Nanobody variants against an RNA-binding protein

The starting design was a 118-residue nanobody that set all three CDRs against a helix of an RNA-binding protein and the loops nearby. All structures here are computed, and each outcome reflects a prediction about the interface, not a measured affinity.

Target sequence: MRDVPIRDEVIRLGQLLKYSGLVDSGTEAKHVLTEGLVQVNGEPESRRGRQLRAGDVVALKGDDEPVRITPCPT

Starting nanobody: EVQLVESGGGLVQPGGSLRLSCAASGFTLSDSNMSWVRQAPGKGLEWIGRIKVTGLTTYNPSLKSLVTISRDNSKNTLYLQMNSLRAEDTATYYCARGSSRPEYSSYWGQGTTVTVSS

Co-folded model of the target and the binder:
């Protein structure tokens, strides 16, 4: 599991997928979500606009290492 | 031990075609999302494309008409077909498991070098 600090209190799932490097493009983000390859906190999620906060865990099927969202460093 | 070994690089004329191979060992290739990236001399890494476990491919829009990613699961090998090569395609080409960003713990090969020159 790797930590990904976010600047705001909230990040949308589509933004997180690109920001964290789980995907390399918005087109890829749409495809992985549509195909059911993304889990949030162990449950499937297909909504690109799903709001995420510190402590949320995002996993992509086919990648070894889930991402955990962390607060912005002070 | 996970290993990725790229091959098929070399000198090619402008307008030519080349197919690169990435032989995987220590894991089943079809169980991982796989990426191709390249680095031109003095430049940063440039993402080429990715094939997901489902077989779906996505490409860098700047390159999508020139490249095709495929895999042969019986040989545990990933391929990159490149067409209409130009001097700016001169680079070291890498395959990677997972993220195309090296800071995110992707397994990488050592690369194969493609030189496009007359």
């Amino acid at each position: 599991m790797r930590d990904v600090p976010i600047r705001d209190e909230v990040i949308r799932l589509g933004q997180l997928l690109k920001y964290s490097g789980l995907v390399d493009s918005g087109t890829e983000a749409k495809h992985v979500l549509t195909e059911g390859l993304v889990q949030v906190n162990g449950e499937p999620e297909s909504r690109r606009g799903r709001q995420l906060r510190a402590g949320d865990v995002v996993a992509l099927k086919g990648d070894d290492e889930p991402v955990r969202i962390t607060p912005c460093p002070t | 031990e996970v290993q990725l070994v790229e091959s098929g690089g070399g000198l090619v004329q402008p307008g030519g075609s080349l197919r690169l191979s990435c032989a995987a060992s220590g894991f089943t290739l079809s169980d991982s999302n796989m990426s191709w990236v390249r680095q031109a001399p003095g430049k940063g890494l440039e993402w080429i494309g990715r094939i997901k476990v489902t077989g779906l491919t996505t490409y860098n829009p700047s390159l999508k008409s020139l490249v095709t990613i495929s895999r042969d699961n019986s040989k545990n090998t990933l391929y990159l077909q490149m067409n209409s090569l130009r001097a700016e395609d001169t680079a070291t080409y890498y395959c990677a498991r997972g993220s195309s960003r090296p800071e995110y713990s992707s397994y990488w090969g050592q690369g194969t070098t493609v030189t496009v020159s007359s």

Numbering is sequential along each chain, not by an antibody scheme. In CDR1, N33 hydrogen-bonded to the target loop from K61 to D63. In CDR2, R50 formed salt bridges with target E28 and D63, while K52, T54, L56 and T58 lay along the helix carrying E28, H31, V32 and E35. In CDR3, R97 paired with target D64, and S99, S100, R101 and Y104 gathered around target G21. Framework W47 rested on target D24 and S25.

The first variant, G98Q, was a large predicted loss against the start. This CDR3 glycine had only grazed target D63, and the variant could not be placed reliably. The loop may lack room for a side chain here, or need a backbone shape that glycine adopts easily.

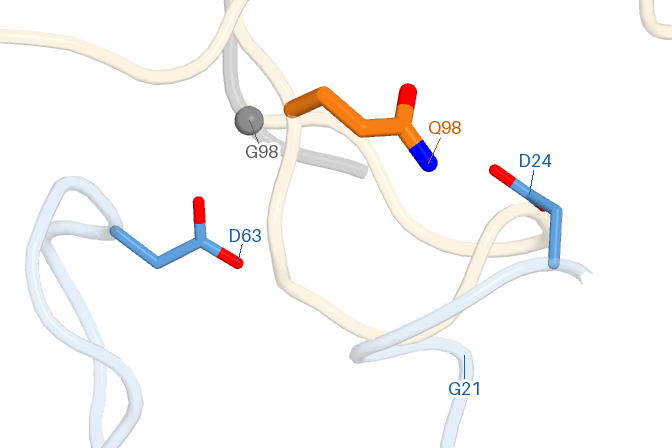
G98Q overlaid on the earlier pose, with the old residue in gray, the new one in orange and target G21, D24 and D63 in blue. Each close-up shows one of several predicted models, with close polar atoms joined by dashes; the text counts only contacts that most of the models share.

N33S/S105F was less likely to bind than the start, by the model. N33 had hydrogen-bonded to target D63 and the backbones of K61 and G62, whereas S105 in CDR3 only brushed target E65. A shorter serine may not span that network, but with an uncertain pose and two mutations, neither can be blamed alone.

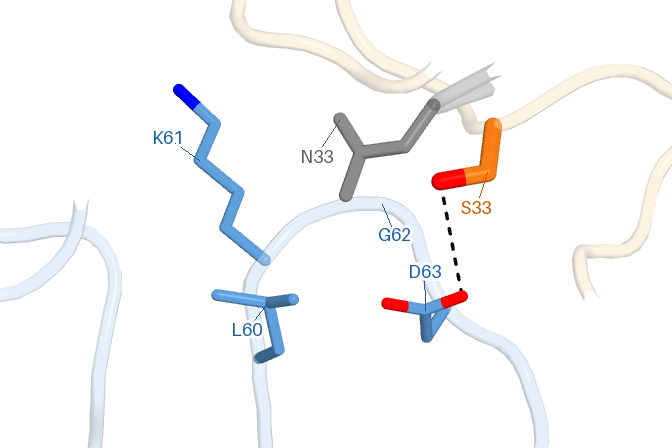
N33S beside target L60, K61, G62 and D63.

R101Y was predicted to weaken binding greatly. The CDR3 arginine had lain against target G21 and hydrogen-bonded to the backbone of K18, near the end of a helix. Exposed carbonyls at a helix end suit a long, positive donor, which a rigid tyrosine probably cannot imitate, though its own contacts were unresolved.

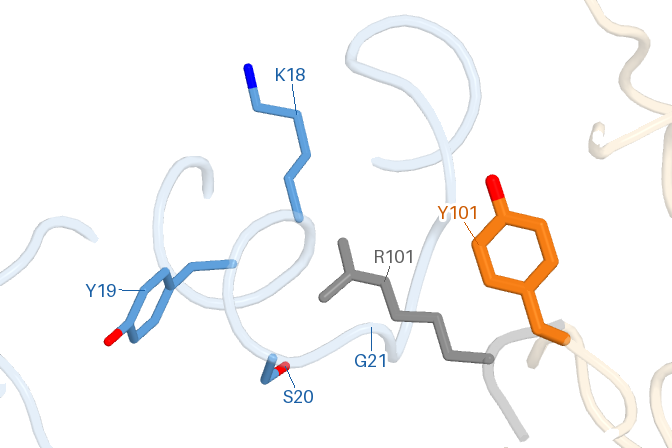
R101Y overlaid on the earlier pose, near target K18, Y19, S20 and G21.

L29I/S105F was expected to hurt. L29 in CDR1 had no lasting contact with the target, S105 was marginal, and no dependable pose emerged, so contacts do not explain the result. Both variants containing S105F fared worse, but neither isolated it.

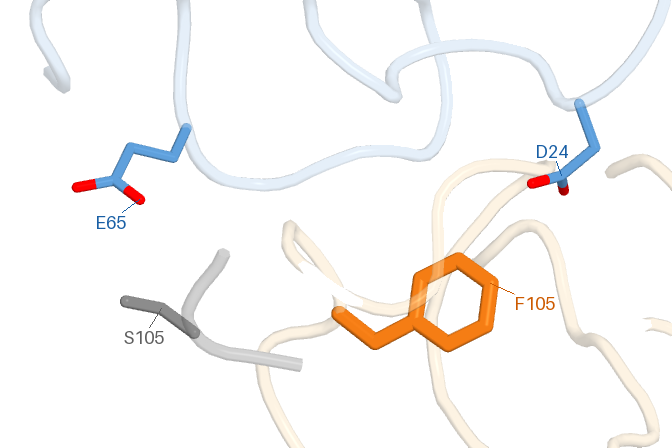
S105F overlaid on the earlier pose, near target D24 and E65.

L56N was expected to reduce affinity sharply. The CDR2 leucine had covered H31 and E35 on the target helix. The model could not settle the variant's position, but a small polar amide plausibly offers too little packing surface there.

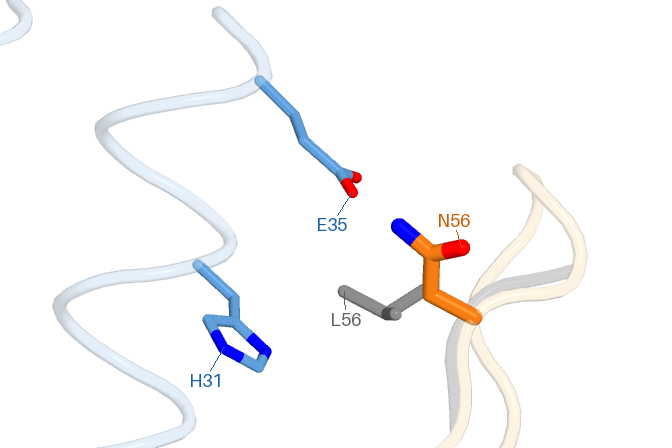
L56N overlaid on the earlier pose, against target H31 and E35.

G98H made the nanobody far less likely to bind, by the model. It put a ring where glycine had sat close to target D63, and left no trustworthy complex. As with glutamine, crowding or a distorted loop is a reasonable guess.

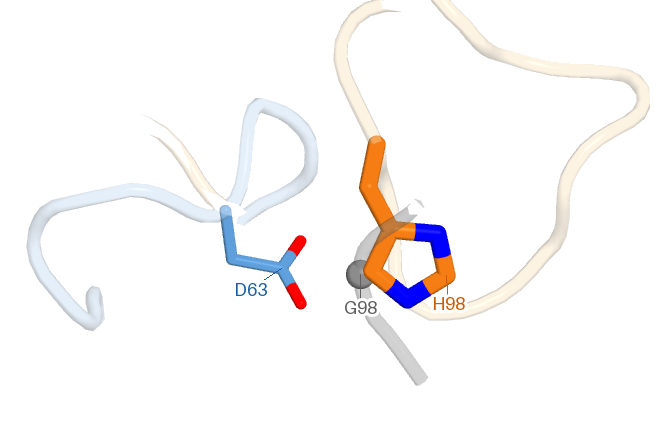
G98H beside target D63.

S100L/Y104F, both in CDR3, gave a predicted loss. S100 had hydrogen-bonded to target D24, and Y104 had leaned on target R2, S20 and G21. Each mutation removed a hydroxyl, and leucine put a nonpolar group near an acid. Either change could matter, and the new contacts were uncertain.

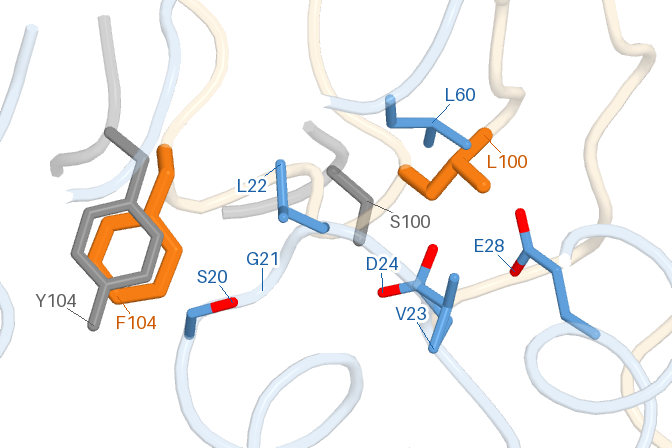
S100L/Y104F overlaid on the earlier pose, with target S20 through D24, E28 and L60.

G98R was expected to hurt badly. Arginine might seem a natural partner for target D63, which the glycine just reached, yet no reliable pose formed. Amide, ring and cation all fared poorly, suggesting that space or backbone shape matters more here than charge. The start remained the running best.

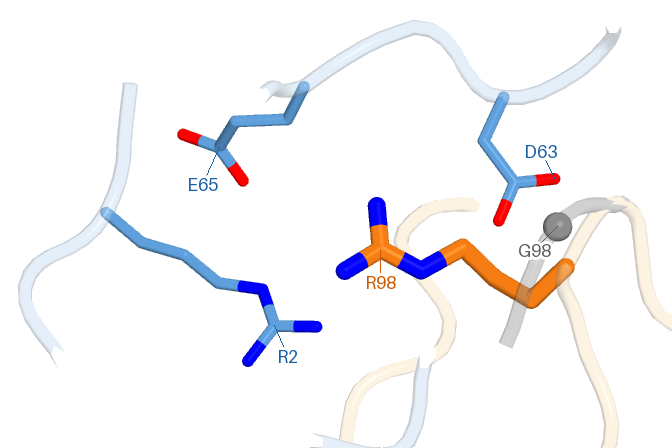
G98R overlaid on the earlier pose, near target R2, D63 and E65.

L56Y was predicted to strengthen binding and became the running best. Where leucine had covered target H31 and E35, tyrosine lay on E28 and H31. Binder T54 gained a hydrogen bond to H31, and K52 and S100 gained bonds to the target backbone at L22 and G21, respectively. Binder V53 left target K61, and R101 lost its bond to target K18. Taken with L56N, this suggests that the helix favors a broad packing surface at position 56.

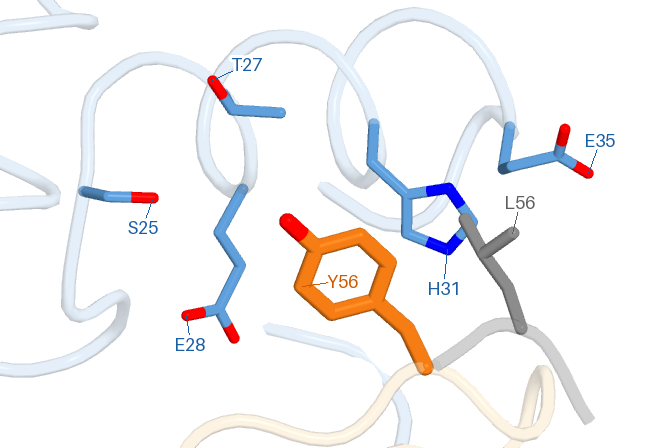
L56Y among target S25, T27, E28, H31 and E35.

K52F, added to L56Y, was a predicted gain and was carried forward. In the running best, this CDR2 lysine had formed a salt bridge with target E28 and a hydrogen bond to the L22 backbone. Phenylalanine gave those up to nestle against E28, H31 and V32. Binder S99 and R101 recovered bonds to the target backbone, while S100 lost one and R50 lost a salt bridge to target D24. Covering the helix's nonpolar atoms was apparently worth more than an ion pair, perhaps because burying lysine means stripping away its water.

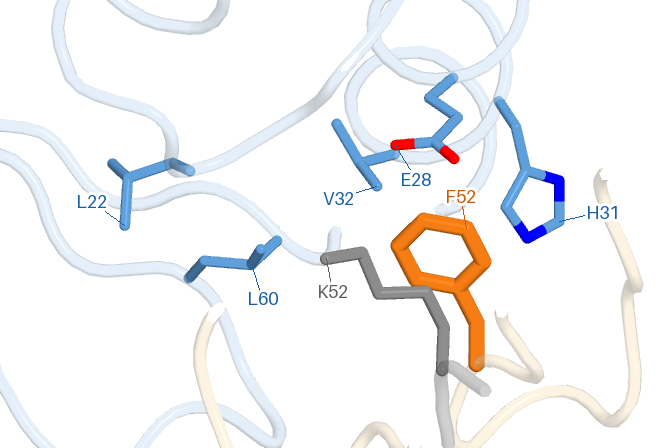
K52F among target L22, E28, H31, V32 and L60.

V53T/S99G left predicted binding about the same and was not kept. V53 in CDR2 had rested on target L37, which threonine only skimmed. Glycine lost the hydrogen bond from binder S99 to the target G21 backbone, but neighboring S100 picked one up, possibly compensating. Binder R101 also lost a bond to the target Y19 backbone.

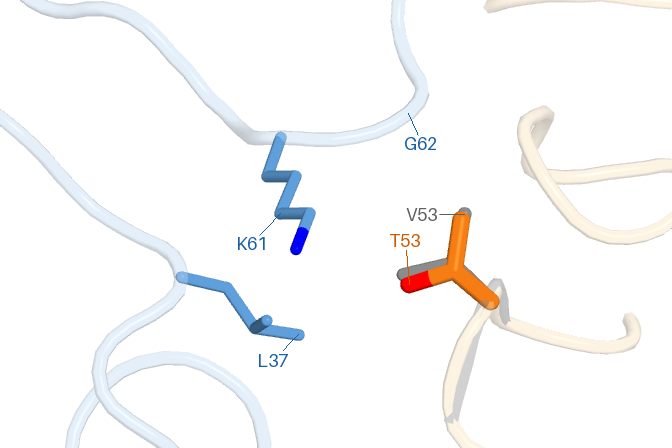
V53T beside target L37, K61 and G62.

S32K/S105M was expected to enhance affinity, and both mutations joined the running best. S32 in CDR1 had hardly reached target G62, whereas lysine formed a salt bridge with D64. Binder position 105 had no steady contact before or after, and S100 traded its bond with target D24 for one with the G21 backbone. The new charge pair is the most visible explanation, but this variant did not separate the two mutations.

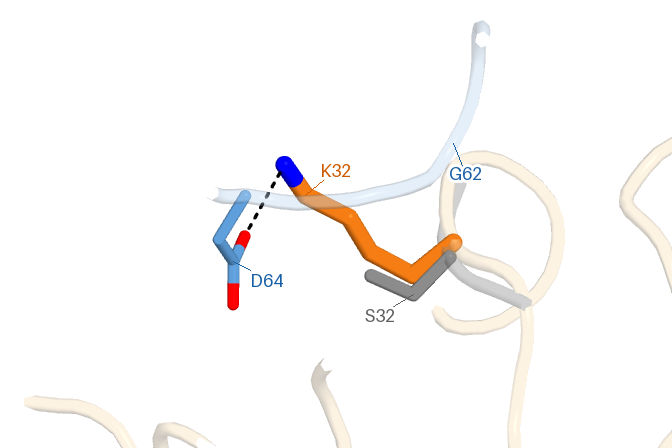
S32K beside target G62 and D64.

K32L brought a large predicted loss against the running best. Leucine settled on target G62 with no bridge to D64. Binder S106 also stopped packing against D64, and S100 lost its bond to target G21. A purely nonpolar side chain seems a poor match for this acidic loop.

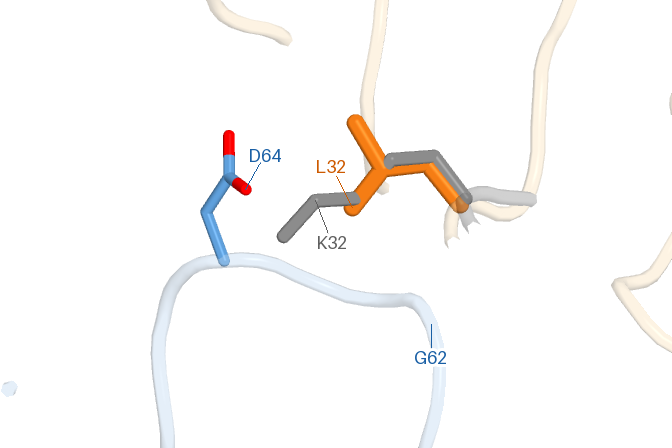
K32L beside target G62 and D64.

T58K was predicted to weaken binding. The CDR2 threonine had both touched and hydrogen-bonded to target E28, and lysine kept only the packing. Binder R50 lost its salt bridge to E28, and F52 came away from target H31. An extra positive charge close to R50 probably disturbed an arrangement that already satisfied the glutamate.

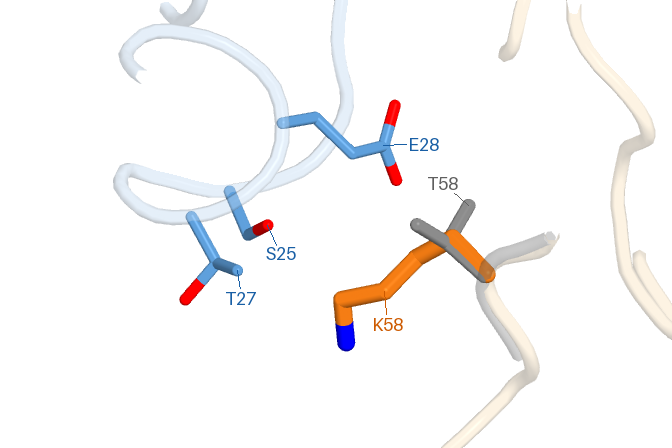
T58K beside target S25, T27 and E28.

K32Y made little predicted difference, so lysine stayed. Tyrosine lost the salt bridge and made only glancing contact with target G62 and D64, so the bridge appears dispensable and cannot alone explain the leucine result. Lysine and tyrosine both have reach and a polar tip, which may be what suits this site.

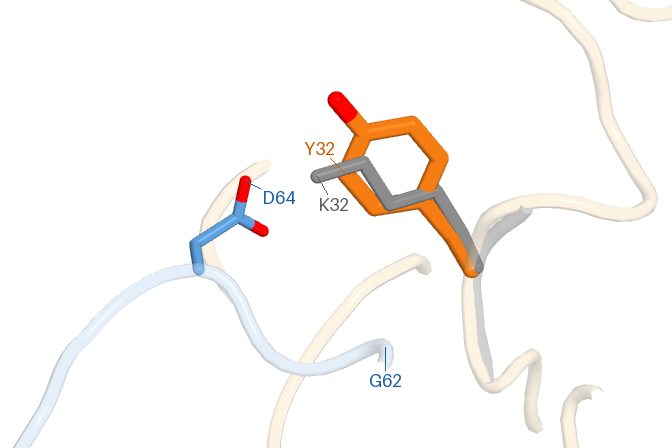
K32Y beside target G62 and D64.

T54L/S106N was expected to reduce affinity. In CDR2, leucine still touched target E35 and L37 but lost threonine's hydrogen bond and packing with H31. In CDR3, asparagine only grazed target D64, to which serine had hydrogen-bonded. Binder R50 also lost its bridge to target E28. Small hydroxyl side chains may fit both sites better, though their separate contributions are unknown.

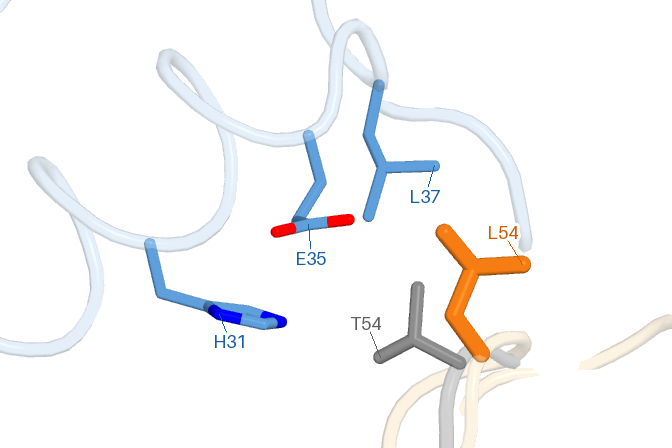
T54L against target H31, E35 and L37.

The best design overall carried S32K/K52F/L56Y/S105M. It had a confidently modelled interface and was far more likely to bind than the start, by the model.

Final nanobody: EVQLVESGGGLVQPGGSLRLSCAASGFTLSDKNMSWVRQAPGKGLEWIGRIFVTGYTTYNPSLKSLVTISRDNSKNTLYLQMNSLRAEDTATYYCARGSSRPEYMSYWGQGTTVTVSS

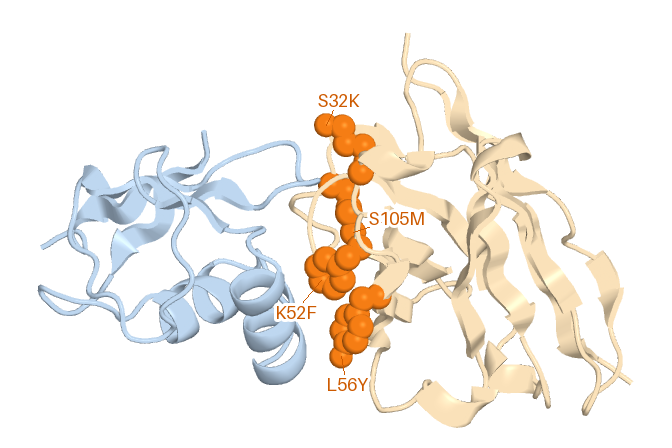
The whole final complex, with the target in pale blue, the nanobody in pale orange and the side chains that differ from the start as orange spheres.

The predictions favor a binder that covers the target helix with aromatic rings and meets the nearby loops with polar groups. The clearest evidence is for binder F52 and Y56, each a predicted gain as a single mutation, over the patch formed by target E28, H31 and V32. Around them, the favored design keeps small hydroxyl residues at 54 and 58, and R50 bridging target E28 and D63. Facing the target loop from K61 to D64, it has N33, R97, S106 and a long, polar-tipped residue at 32, either lysine or tyrosine. In CDR3, the predictions favor glycine at 98 and arginine at 101, which reaches the target backbone at K18 and Y19.

They argue against bulky residues at binder position 98, tyrosine at 101, asparagine at 56 and leucine at 32. They also warn against adding a positive charge simply because a target acid is close, since both G98R and T58K were predicted to weaken binding.